An arginine on one strand of the target, a DUF982 domain-containing protein from Labrys, meets a pair of aspartates from the starting antibody Fv. Neighbouring helices and loops make up the rest of the site. All structures and binding outcomes here are computed predictions, not measurements.

Target sequence: MHVHIWSSPVRLKNGAGQPRIIATTEEAANFLLLNWPIETGEKFVEARRACLDVVNGIRPPDDARQAFIDACEEAGLSVVS

Starting Fv: VH: QVQLVQSGSELKKPGASVKVSCKASEYTFTNGNINWVKQAPGQGFEWMGWIDIDFDIATYAQGFTGRFVFSLDTSVSTAYLQISSLKAEDTATYYCANLTDRGLEYWGQGTTVTVSS VL: DVVMTQTPPSLPVNPGEPASISCRSSQSVPWSKDNTYLHWYLQKPGQSPQLLIYKVSNRFSGVPDRFSGSGSGTDFTLKISWVEAEDVGVYFCSQILNKPITFGGGTKLEIK

Co-folded model of the target and the binder:
Amino acid sequence: MHVHIWSSPVRLKNGAGQPRIIATTEEAANFLLLNWPIETGEKFVEARRACLDVVNGIRPPDDARQAFIDACEEAGLSVVS
Amino acid sequence: QVQLVQSGSELKKPGASVKVSCKASEYTFTNGNINWVKQAPGQGFEWMGWIDIDFDIATYAQGFTGRFVFSLDTSVSTAYLQISSLKAEDTATYYCANLTDRGLEYWGQGTTVTVSS
Amino acid sequence: DVVMTQTPPSLPVNPGEPASISCRSSQSVPWSKDNTYLHWYLQKPGQSPQLLIYKVSNRFSGVPDRFSGSGSGTDFTLKISWVEAEDVGVYFCSQILNKPITFGGGTKLEIK
């Protein structure tokens, strides 16, 4: 179906591993669902809500981008760009 | 898609250690996760936690934060579960699995660890 | 933790008869209309689990159409419209929306 591409990607780095690039709301939603390093958090919950709202056409894609960045900072993931 | 092959079953004494391997035979570990699941004899499943393949960071479910260690060797596309100070209650089949939005979609064949005196 | 309560624990059936398995979650598991992260697995004797139904009602590749899933909110059902000998094993429901990932206690399907 349609993907909700962000104005610029988010690059994540944590530890010695390879960086991860998240460029769409759908990728962020899957990352939050499948690969999230903490059980929950205030920004985590908001990021899941923002992704849902974007997919439903209620919010612009970059709202989910910002909410995702905030969740990453809450979880201790390093946003490189 | 993902194919997971685990190391062979182990018979151990209490207090010993075991290291179970889980090799991805067709894909690299560059994007994904490996989850570990315990099934005690005659019982259901208990999710133990997972390791992020890209970040090399393990997350443990409550109850698995002590003697259990998840690790990676990306050069051979292999994840490991190490259990130290083995107890009788650790007798179980341990599965590695890859999580997708469809659930635990790809499962290893399981490794049975038997702890007896 | 989201507790998954599965009934019945044992389900003996005659070949050709229907079967129905219930799964109830202690918390709602829908994320969206099309994404309710409730899945069903079959563990045949001596085998690892295999995905059967994903997101409530979607059959995984190779799963016969006599298997169907339904439900919403906290109540979910797996149905087999007619049971065959190859269906024996233990059926598990599971949710992945919230960590820890949790499973139902299982339903052992047996041929009478």

Numbering is sequential along each chain and follows no antibody scheme. Binder residues are marked heavy or light, and all others are the target's. The arginine is R20, and its salt-bridge partners are heavy D52 and D54. Each round changes the reference, the best design so far.

## Round 1

Problem: Heavy T59 in CDR-H2 and light K99 in CDR-L3 hydrogen-bond to the backbones of P37 and L33, respectively. What do heavy T59A and light K99Y do?

Solution: Predicted binding is far weaker, so the starting design stays. No reliable pose emerges. Alanine lacks threonine's hydroxyl and tyrosine lacks lysine's flexible amine, so both bonds may be lost.

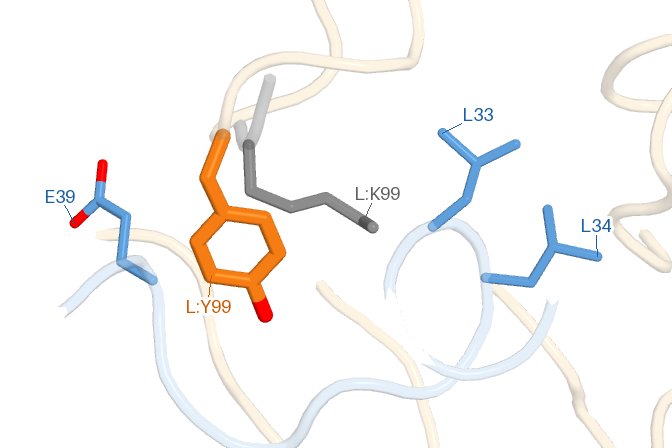
Light K99Y is overlaid near target L33, L34 and E39, with the old side chain gray, the new one orange and target residues blue. Dashes in these pictures mark polar contacts in a single prediction; only those that persist from model to model count as bonds in the text.

## Round 2

Problem: In CDR-H2, heavy F55 rests against L12, K13, N14, R20, F31 and L77, while heavy D56 has no consistent partner. How do heavy F55L and D56L fare?

Solution: The pair ranks better and enters the reference. Heavy L55 touches L12, K13, N14 and R20 and adds a bond from its backbone to N14, while heavy L56 meets G17. The heavy N31 backbone bonds to N35, and heavy T59 trades its P37 bond for packing. Leucines may seat the loop more snugly, though neither change is tested alone.

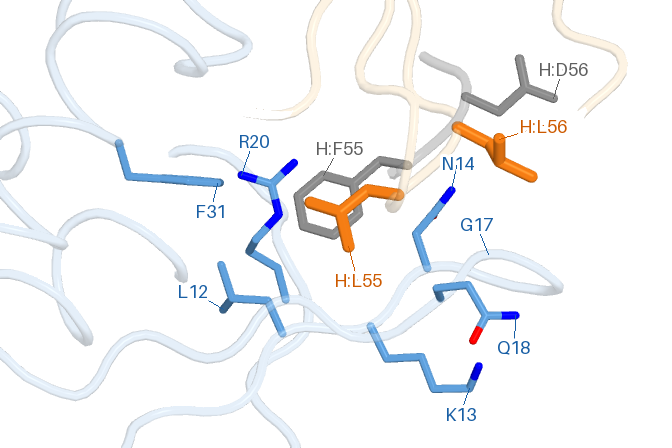
Heavy F55L and D56L appear with target L12, N14, G17 and R20.

## Round 3

Problem: Heavy W50 in CDR-H2 lies against N35 and W36, and heavy L99 in CDR-H3 against L34. What follows from heavy W50N and L99G?

Solution: Predicted affinity is higher, and both changes carry forward. Heavy G99 only grazes L34, but heavy N50 and N33 hydrogen-bond to its backbone, and heavy D52 packs against N35. Together, the smaller residues may let polar groups approach the target's main chain.

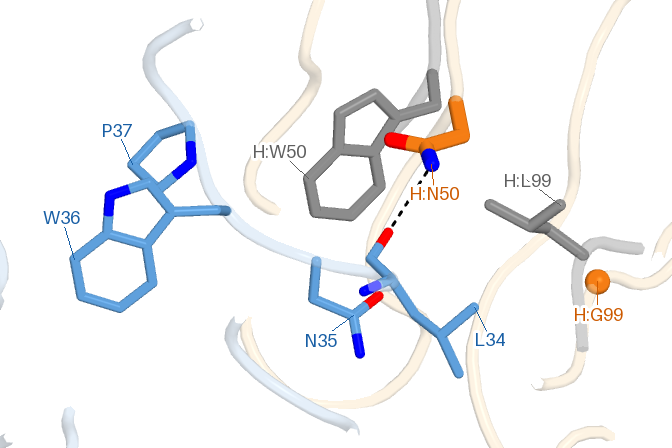
Heavy W50N and L99G are shown beside target L34, N35, W36 and P37.

## Round 4

Problem: Heavy L55 now nestles among L12, K13, N14, R20 and F31, and light Y37 in CDR-L1 leans on L33. How do heavy L55I and light Y37L compare?

Solution: They rank far worse and are dropped. Light L37 still reaches L33, but heavy I55 retains only F31, and heavy I57 replaces heavy T59 against P37. Isoleucine branches closer to the backbone than leucine, which may unseat the loop, although losing the tyrosine could also matter.

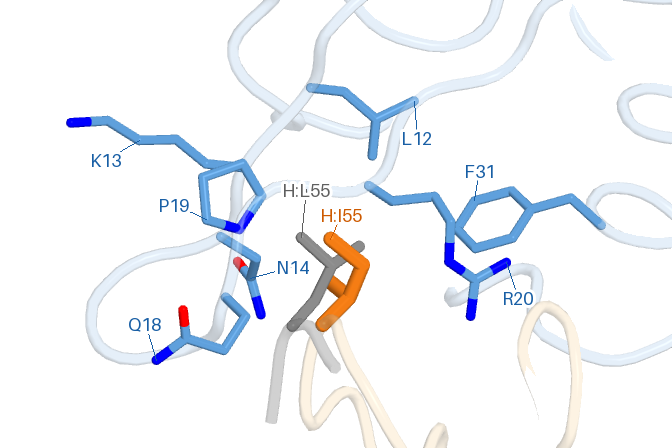
Heavy L55I is drawn with target L12, N14, R20 and F31.

## Round 5

Problem: Light S32 in CDR-L1 brushes L52, while light L97 in CDR-L3 holds R48 through packing and a backbone hydrogen bond. What happens with light S32Q and L97I?

Solution: The variant is predicted to bind much worse, and the reference stands. Light Q32 reaches V55 and heavy D101 meets N30, but light I97 only skims L33 and R48. Heavy N33, D52 and T59 also lose contacts. The new packing probably cannot repay these losses.

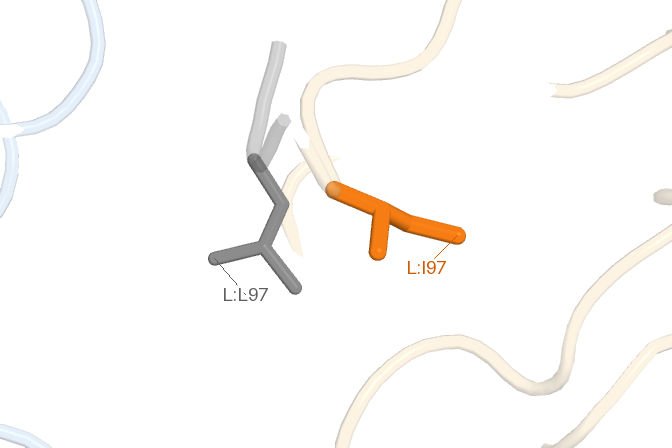
Light L97I is shown with the old and new binders superimposed.

## Round 6

Problem: Heavy G32 in CDR-H1 lies at the fringe of R20 and N35, and heavy L55 occupies the patch around L12 and F31. What comes of heavy G32F and L55Y?

Solution: Predicted affinity is far lower, so neither is kept. With no dependable pose, crowding by the added rings is only a guess.

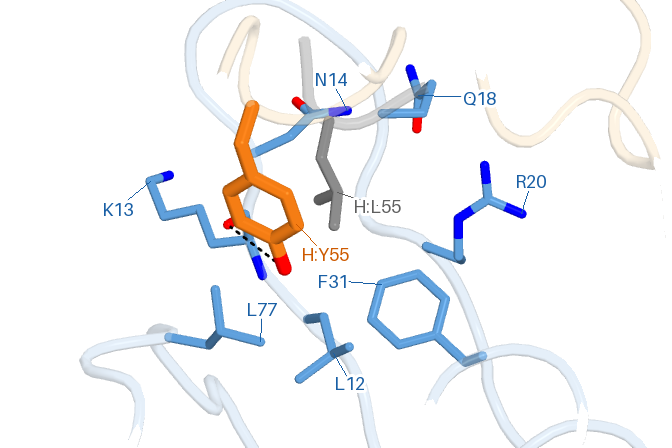
Heavy L55Y appears among target L12, N14, R20, F31 and L77.

## Round 7

Problem: Heavy T59 sits against P37, and heavy D101 in CDR-H3 lightly contacts N30, L33 and L34. Where do heavy T59Y and D101G rank?

Solution: They rank far worse, leaving the reference unchanged. The binding geometry is uncertain. Tyrosine may be too large beside P37, or glycine may loosen CDR-H3.

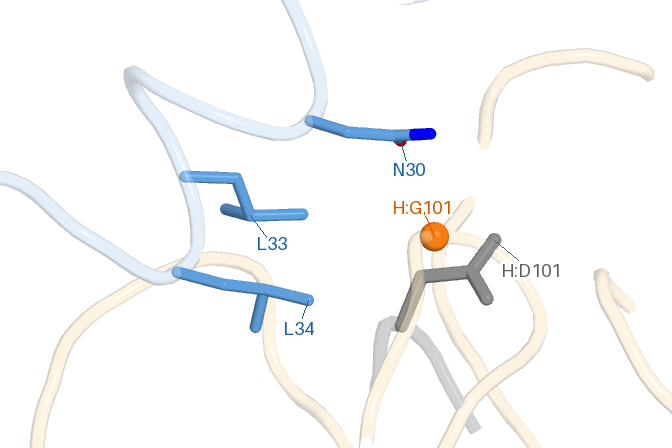
Heavy D101G is pictured beside target N30, L33 and L34.

## Round 8

Problem: Light Y37 packs against L33. What does light Y37E do on its own?

Solution: Predicted binding is much weaker, and tyrosine stays. Although no clear pose results, the loss belongs to this change alone. A charged carboxylate is probably a poor substitute for an aromatic ring against a nonpolar leucine.

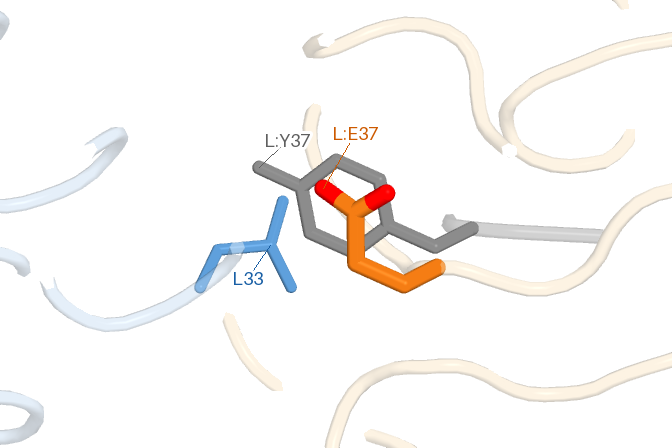
Light Y37E is shown next to target L33.

## Round 9

Problem: Heavy L55 bonds through its backbone to N14, which heavy I57 also touches. How does the design respond to heavy L55P and I57L?

Solution: It ranks far worse and is set aside, with no trustworthy placement on the target. Proline lacks an amide hydrogen and restricts the backbone, so it may disrupt the N14 bond, but heavy I57L could contribute.

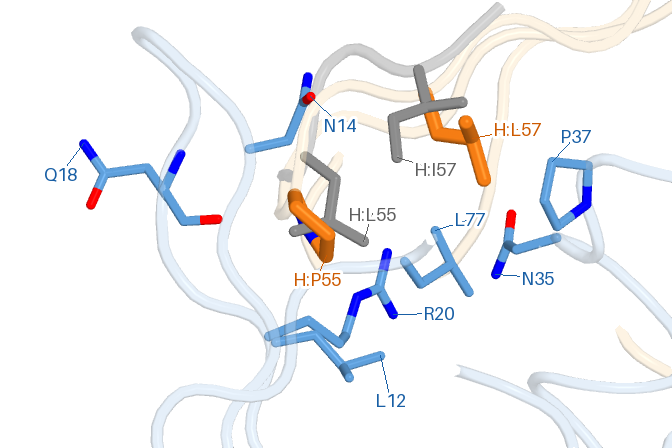
Heavy L55P and I57L are overlaid near target L12, N14, R20 and P37.

## Round 10

Problem: Heavy N33 in CDR-H1 hydrogen-bonds to N35 and the L34 backbone, while light I96 in CDR-L3 grazes L33 and L34. What is the effect of heavy N33D and light I96V?

Solution: Predicted affinity is much lower, and both are discarded. The pose is unresolved. Aspartate resembles asparagine in shape but cannot donate a side-chain hydrogen bond to a backbone carbonyl, a plausible part of the loss.

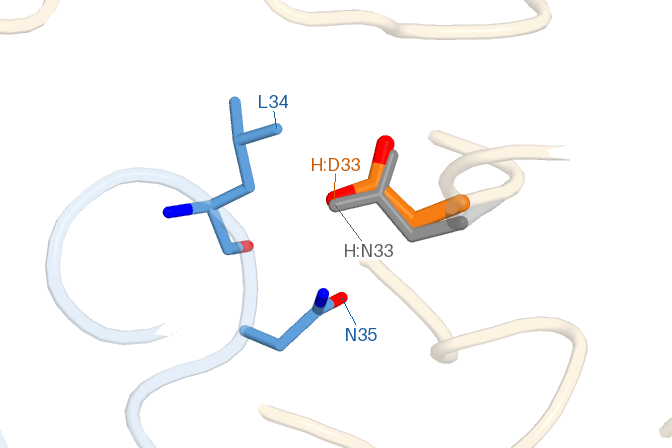
Heavy N33D is overlaid beside target L34 and N35.

## Round 11

Problem: Heavy N50 hydrogen-bonds to the L34 backbone. How does heavy N50F fare?

Solution: This design is predicted to bind better and becomes the reference. Heavy F50 rests on N35, and the L34 bonds from heavy positions 50 and 33 disappear. In exchange, heavy N31 packs against L34 and bonds through its backbone to R20, while heavy D52 switches from packing to hydrogen bonding with N35. The ring seems to help partly by repositioning its neighbours.

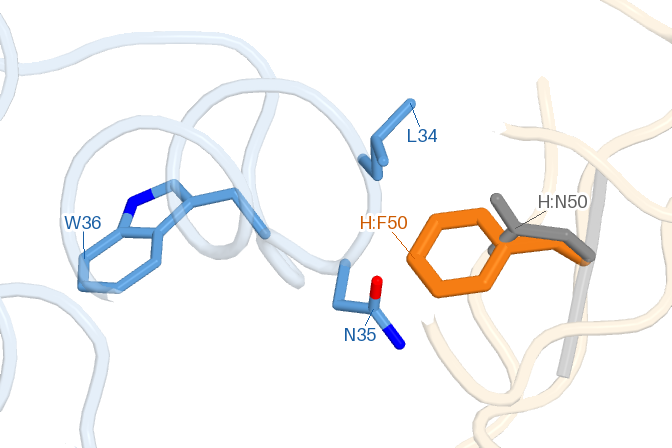
Heavy N50F appears with target L34, N35 and W36.

## Round 12

Problem: Heavy L56 covers G17, and light P100 in CDR-L3 just reaches E39. What do heavy L56V and light P100V bring?

Solution: The pair ranks far worse and is not retained. Heavy V56 only brushes N14 and G17, and light V100 has no stable partner. Light W31 and Y37 gain helix contacts, but heavy N31 lets go of R20, L34 and N35. The Fv may tilt toward its light chain at the heavy chain's expense.

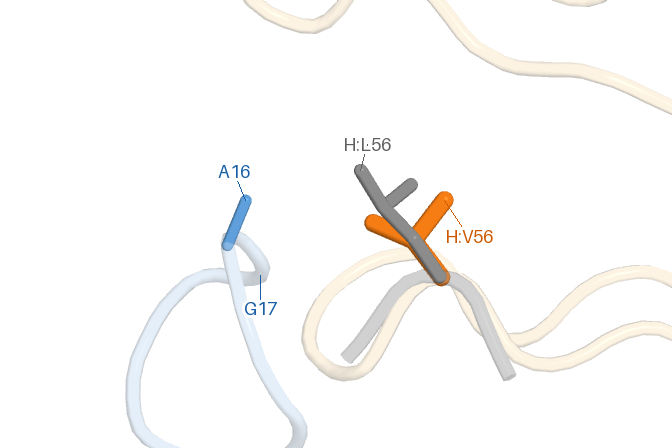
Heavy L56V is drawn near target A16 and G17.

## Round 13

Problem: Light Y37 packs against L33, and light K99 bonds to that residue's backbone. What results from light Y37L and K99F?

Solution: Predicted binding is far weaker, so the reference holds. No convincing complex is modelled. Phenylalanine cannot replace lysine's hydrogen bond, and leucine may cover L33 less well than tyrosine.

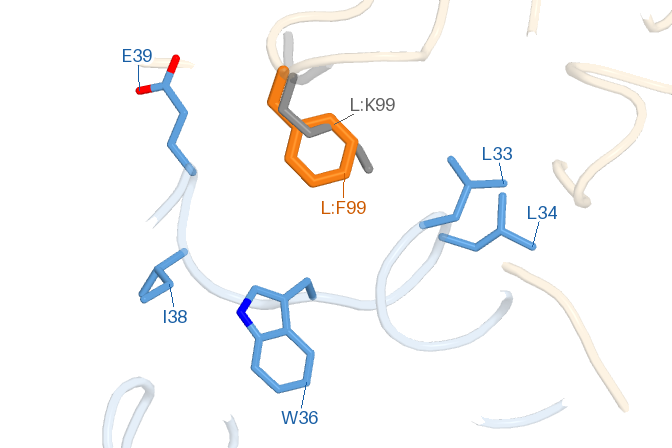
Light K99F is overlaid near target L33, L34, W36 and E39.

## Round 14

Problem: Heavy F50 touches N35, while heavy D54 packs and forms a salt bridge with R20 and shares a backbone bond with Q18. How do heavy F50I and D54L perform?

Solution: They rank much worse and are rejected. The Fv adopts another pose, with heavy I50 on L33 and heavy L54 on R48. Removing a charge partner of R20, the ring beside N35, or both may release the original arrangement.

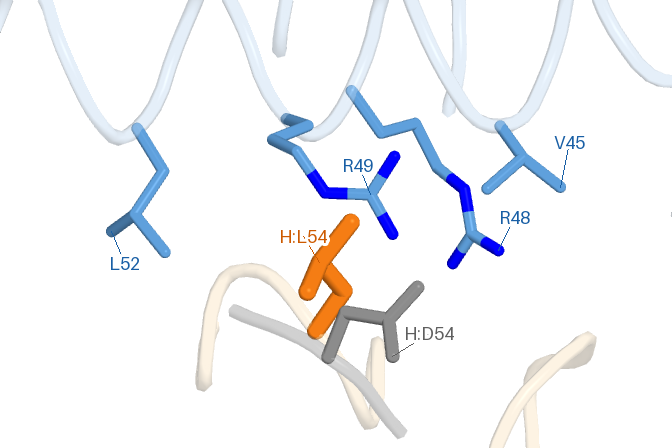
Heavy D54L is shown in an overlay with target V45, R48, R49 and L52.

## Round 15

Problem: Heavy F50 lies on N35, and heavy D101 sits near the helix carrying N30. What happens with heavy F50L and D101K?

Solution: Predicted affinity is far lower, and neither carries forward. Without a reliable pose, contacts cannot explain the result, and the lost ring and reversed charge both remain suspects.

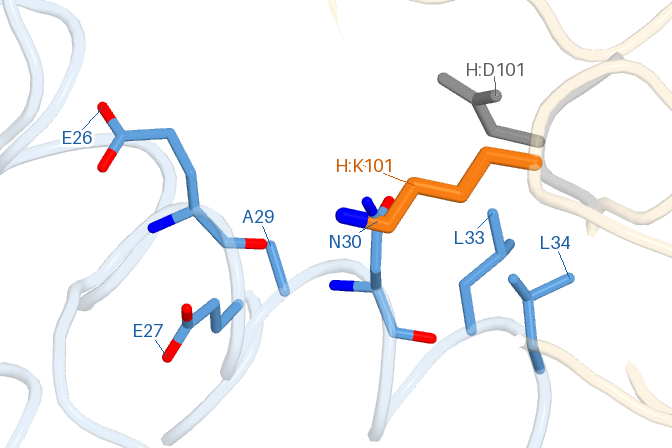
Heavy D101K is overlaid beside target E26, E27, N30 and L34.

## Round 16

Problem: The heavy G32 backbone now bonds to R20, while heavy F50 contacts N35. How do heavy G32S and F50I compare with the reference?

Solution: The variant is predicted to bind far worse and is dropped. Its placement is uncertain. Glycine may allow a backbone shape that serine resists, or isoleucine may fit poorly where a flat ring sits.

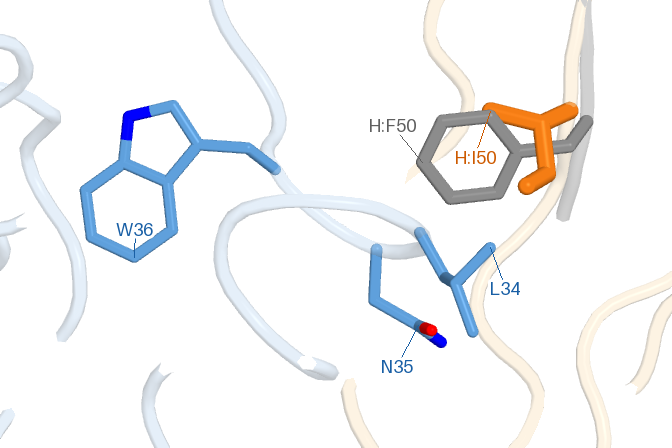
Heavy F50I is overlaid near target L34, N35 and W36.

## Round 17

Problem: Heavy L55 contacts L12, K13, N14, R20 and F31. What does heavy L55T do alone?

Solution: It ranks far worse, so leucine remains. Heavy T55 keeps R20 and gains a backbone bond with G17, but leaves the rest of the patch. Heavy N33 regains its L34 bond as heavy N31 loses its packing there. Threonine is probably too short and polar to fill this space.

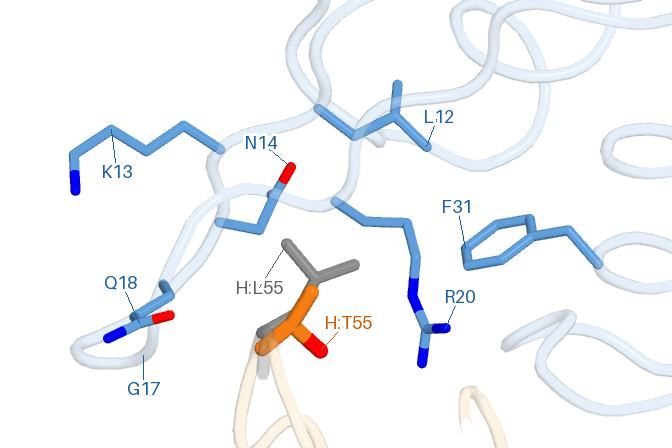
Heavy L55T appears with target L12, N14, G17, R20 and F31.

## Round 18

Problem: In CDR-L1, light S32 skims L52 and light Y37 rests on L33. What follows from light S32P and Y37P?

Solution: Predicted binding is much weaker, and the reference is kept. The Fv docks differently, with light P32 against N14, G76 and L77 and light P37 against target P37. The prolines may reshape a loop that otherwise fits the target's helices.

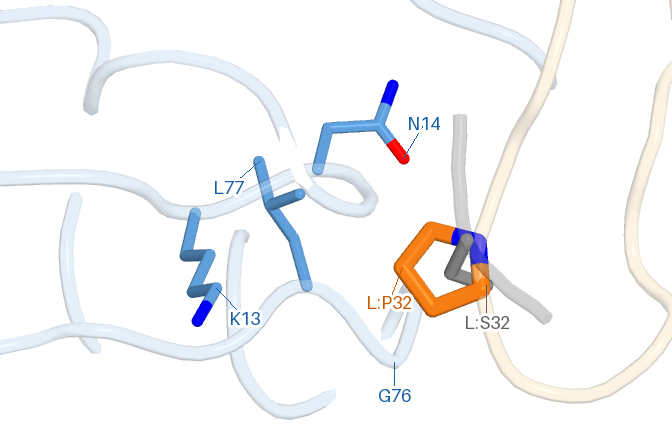
Light S32P is shown in an overlay with target K13, N14, G76 and L77.

## What the predictions favor

The best design comes from round 11 and ranks far better than the start. It carries heavy W50F, F55L, D56L and L99G, and its interface is modelled with confidence.

Final Fv: VH: QVQLVQSGSELKKPGASVKVSCKASEYTFTNGNINWVKQAPGQGFEWMGFIDIDLLIATYAQGFTGRFVFSLDTSVSTAYLQISSLKAEDTATYYCANGTDRGLEYWGQGTTVTVSS VL: DVVMTQTPPSLPVNPGEPASISCRSSQSVPWSKDNTYLHWYLQKPGQSPQLLIYKVSNRFSGVPDRFSGSGSGTDFTLKISWVEAEDVGVYFCSQILNKPITFGGGTKLEIK

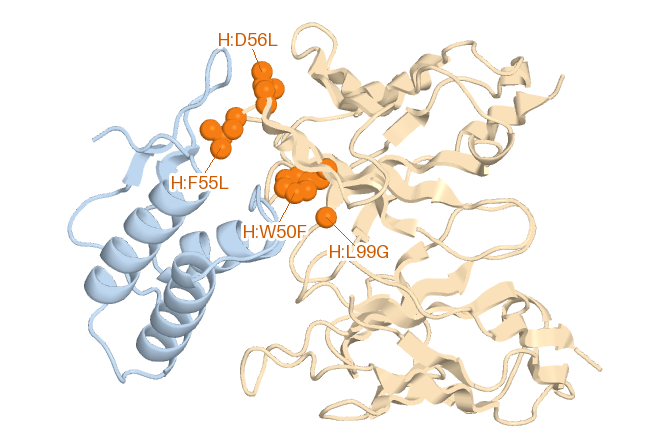
The whole final complex shows the target in pale blue and the binder in pale orange, with side chains that differ from the start as orange spheres.

Around R20, the predictions favor aspartates at heavy 52 and 54, supported by backbone bonds from heavy N31 and G32. The adjoining patch of L12, N14 and F31 suits leucine at heavy 55, and heavy L56 covers G17. Beside N35, phenylalanine at heavy 50 ranks better than asparagine, in a design with glycine at heavy 99.

On the helices, the favored design keeps aromatic side chains: light W31 against A29, C51 and L52, and light Y37 against L33. Light K99 donates a hydrogen bond to the L33 backbone, and light L97 holds R48.

The clearest things to avoid are threonine at heavy 55 and glutamate at light 37, since each alone makes predicted binding far weaker. Paired changes argue less directly against new prolines in contact loops, losing the hydrogen-bond donors at heavy 33 and light 99, and placing isoleucine or leucine at heavy 50. They also caution against swapping an interface leucine for isoleucine or valine, as the predictions appear to reward side-chain shape as well as hydrophobicity.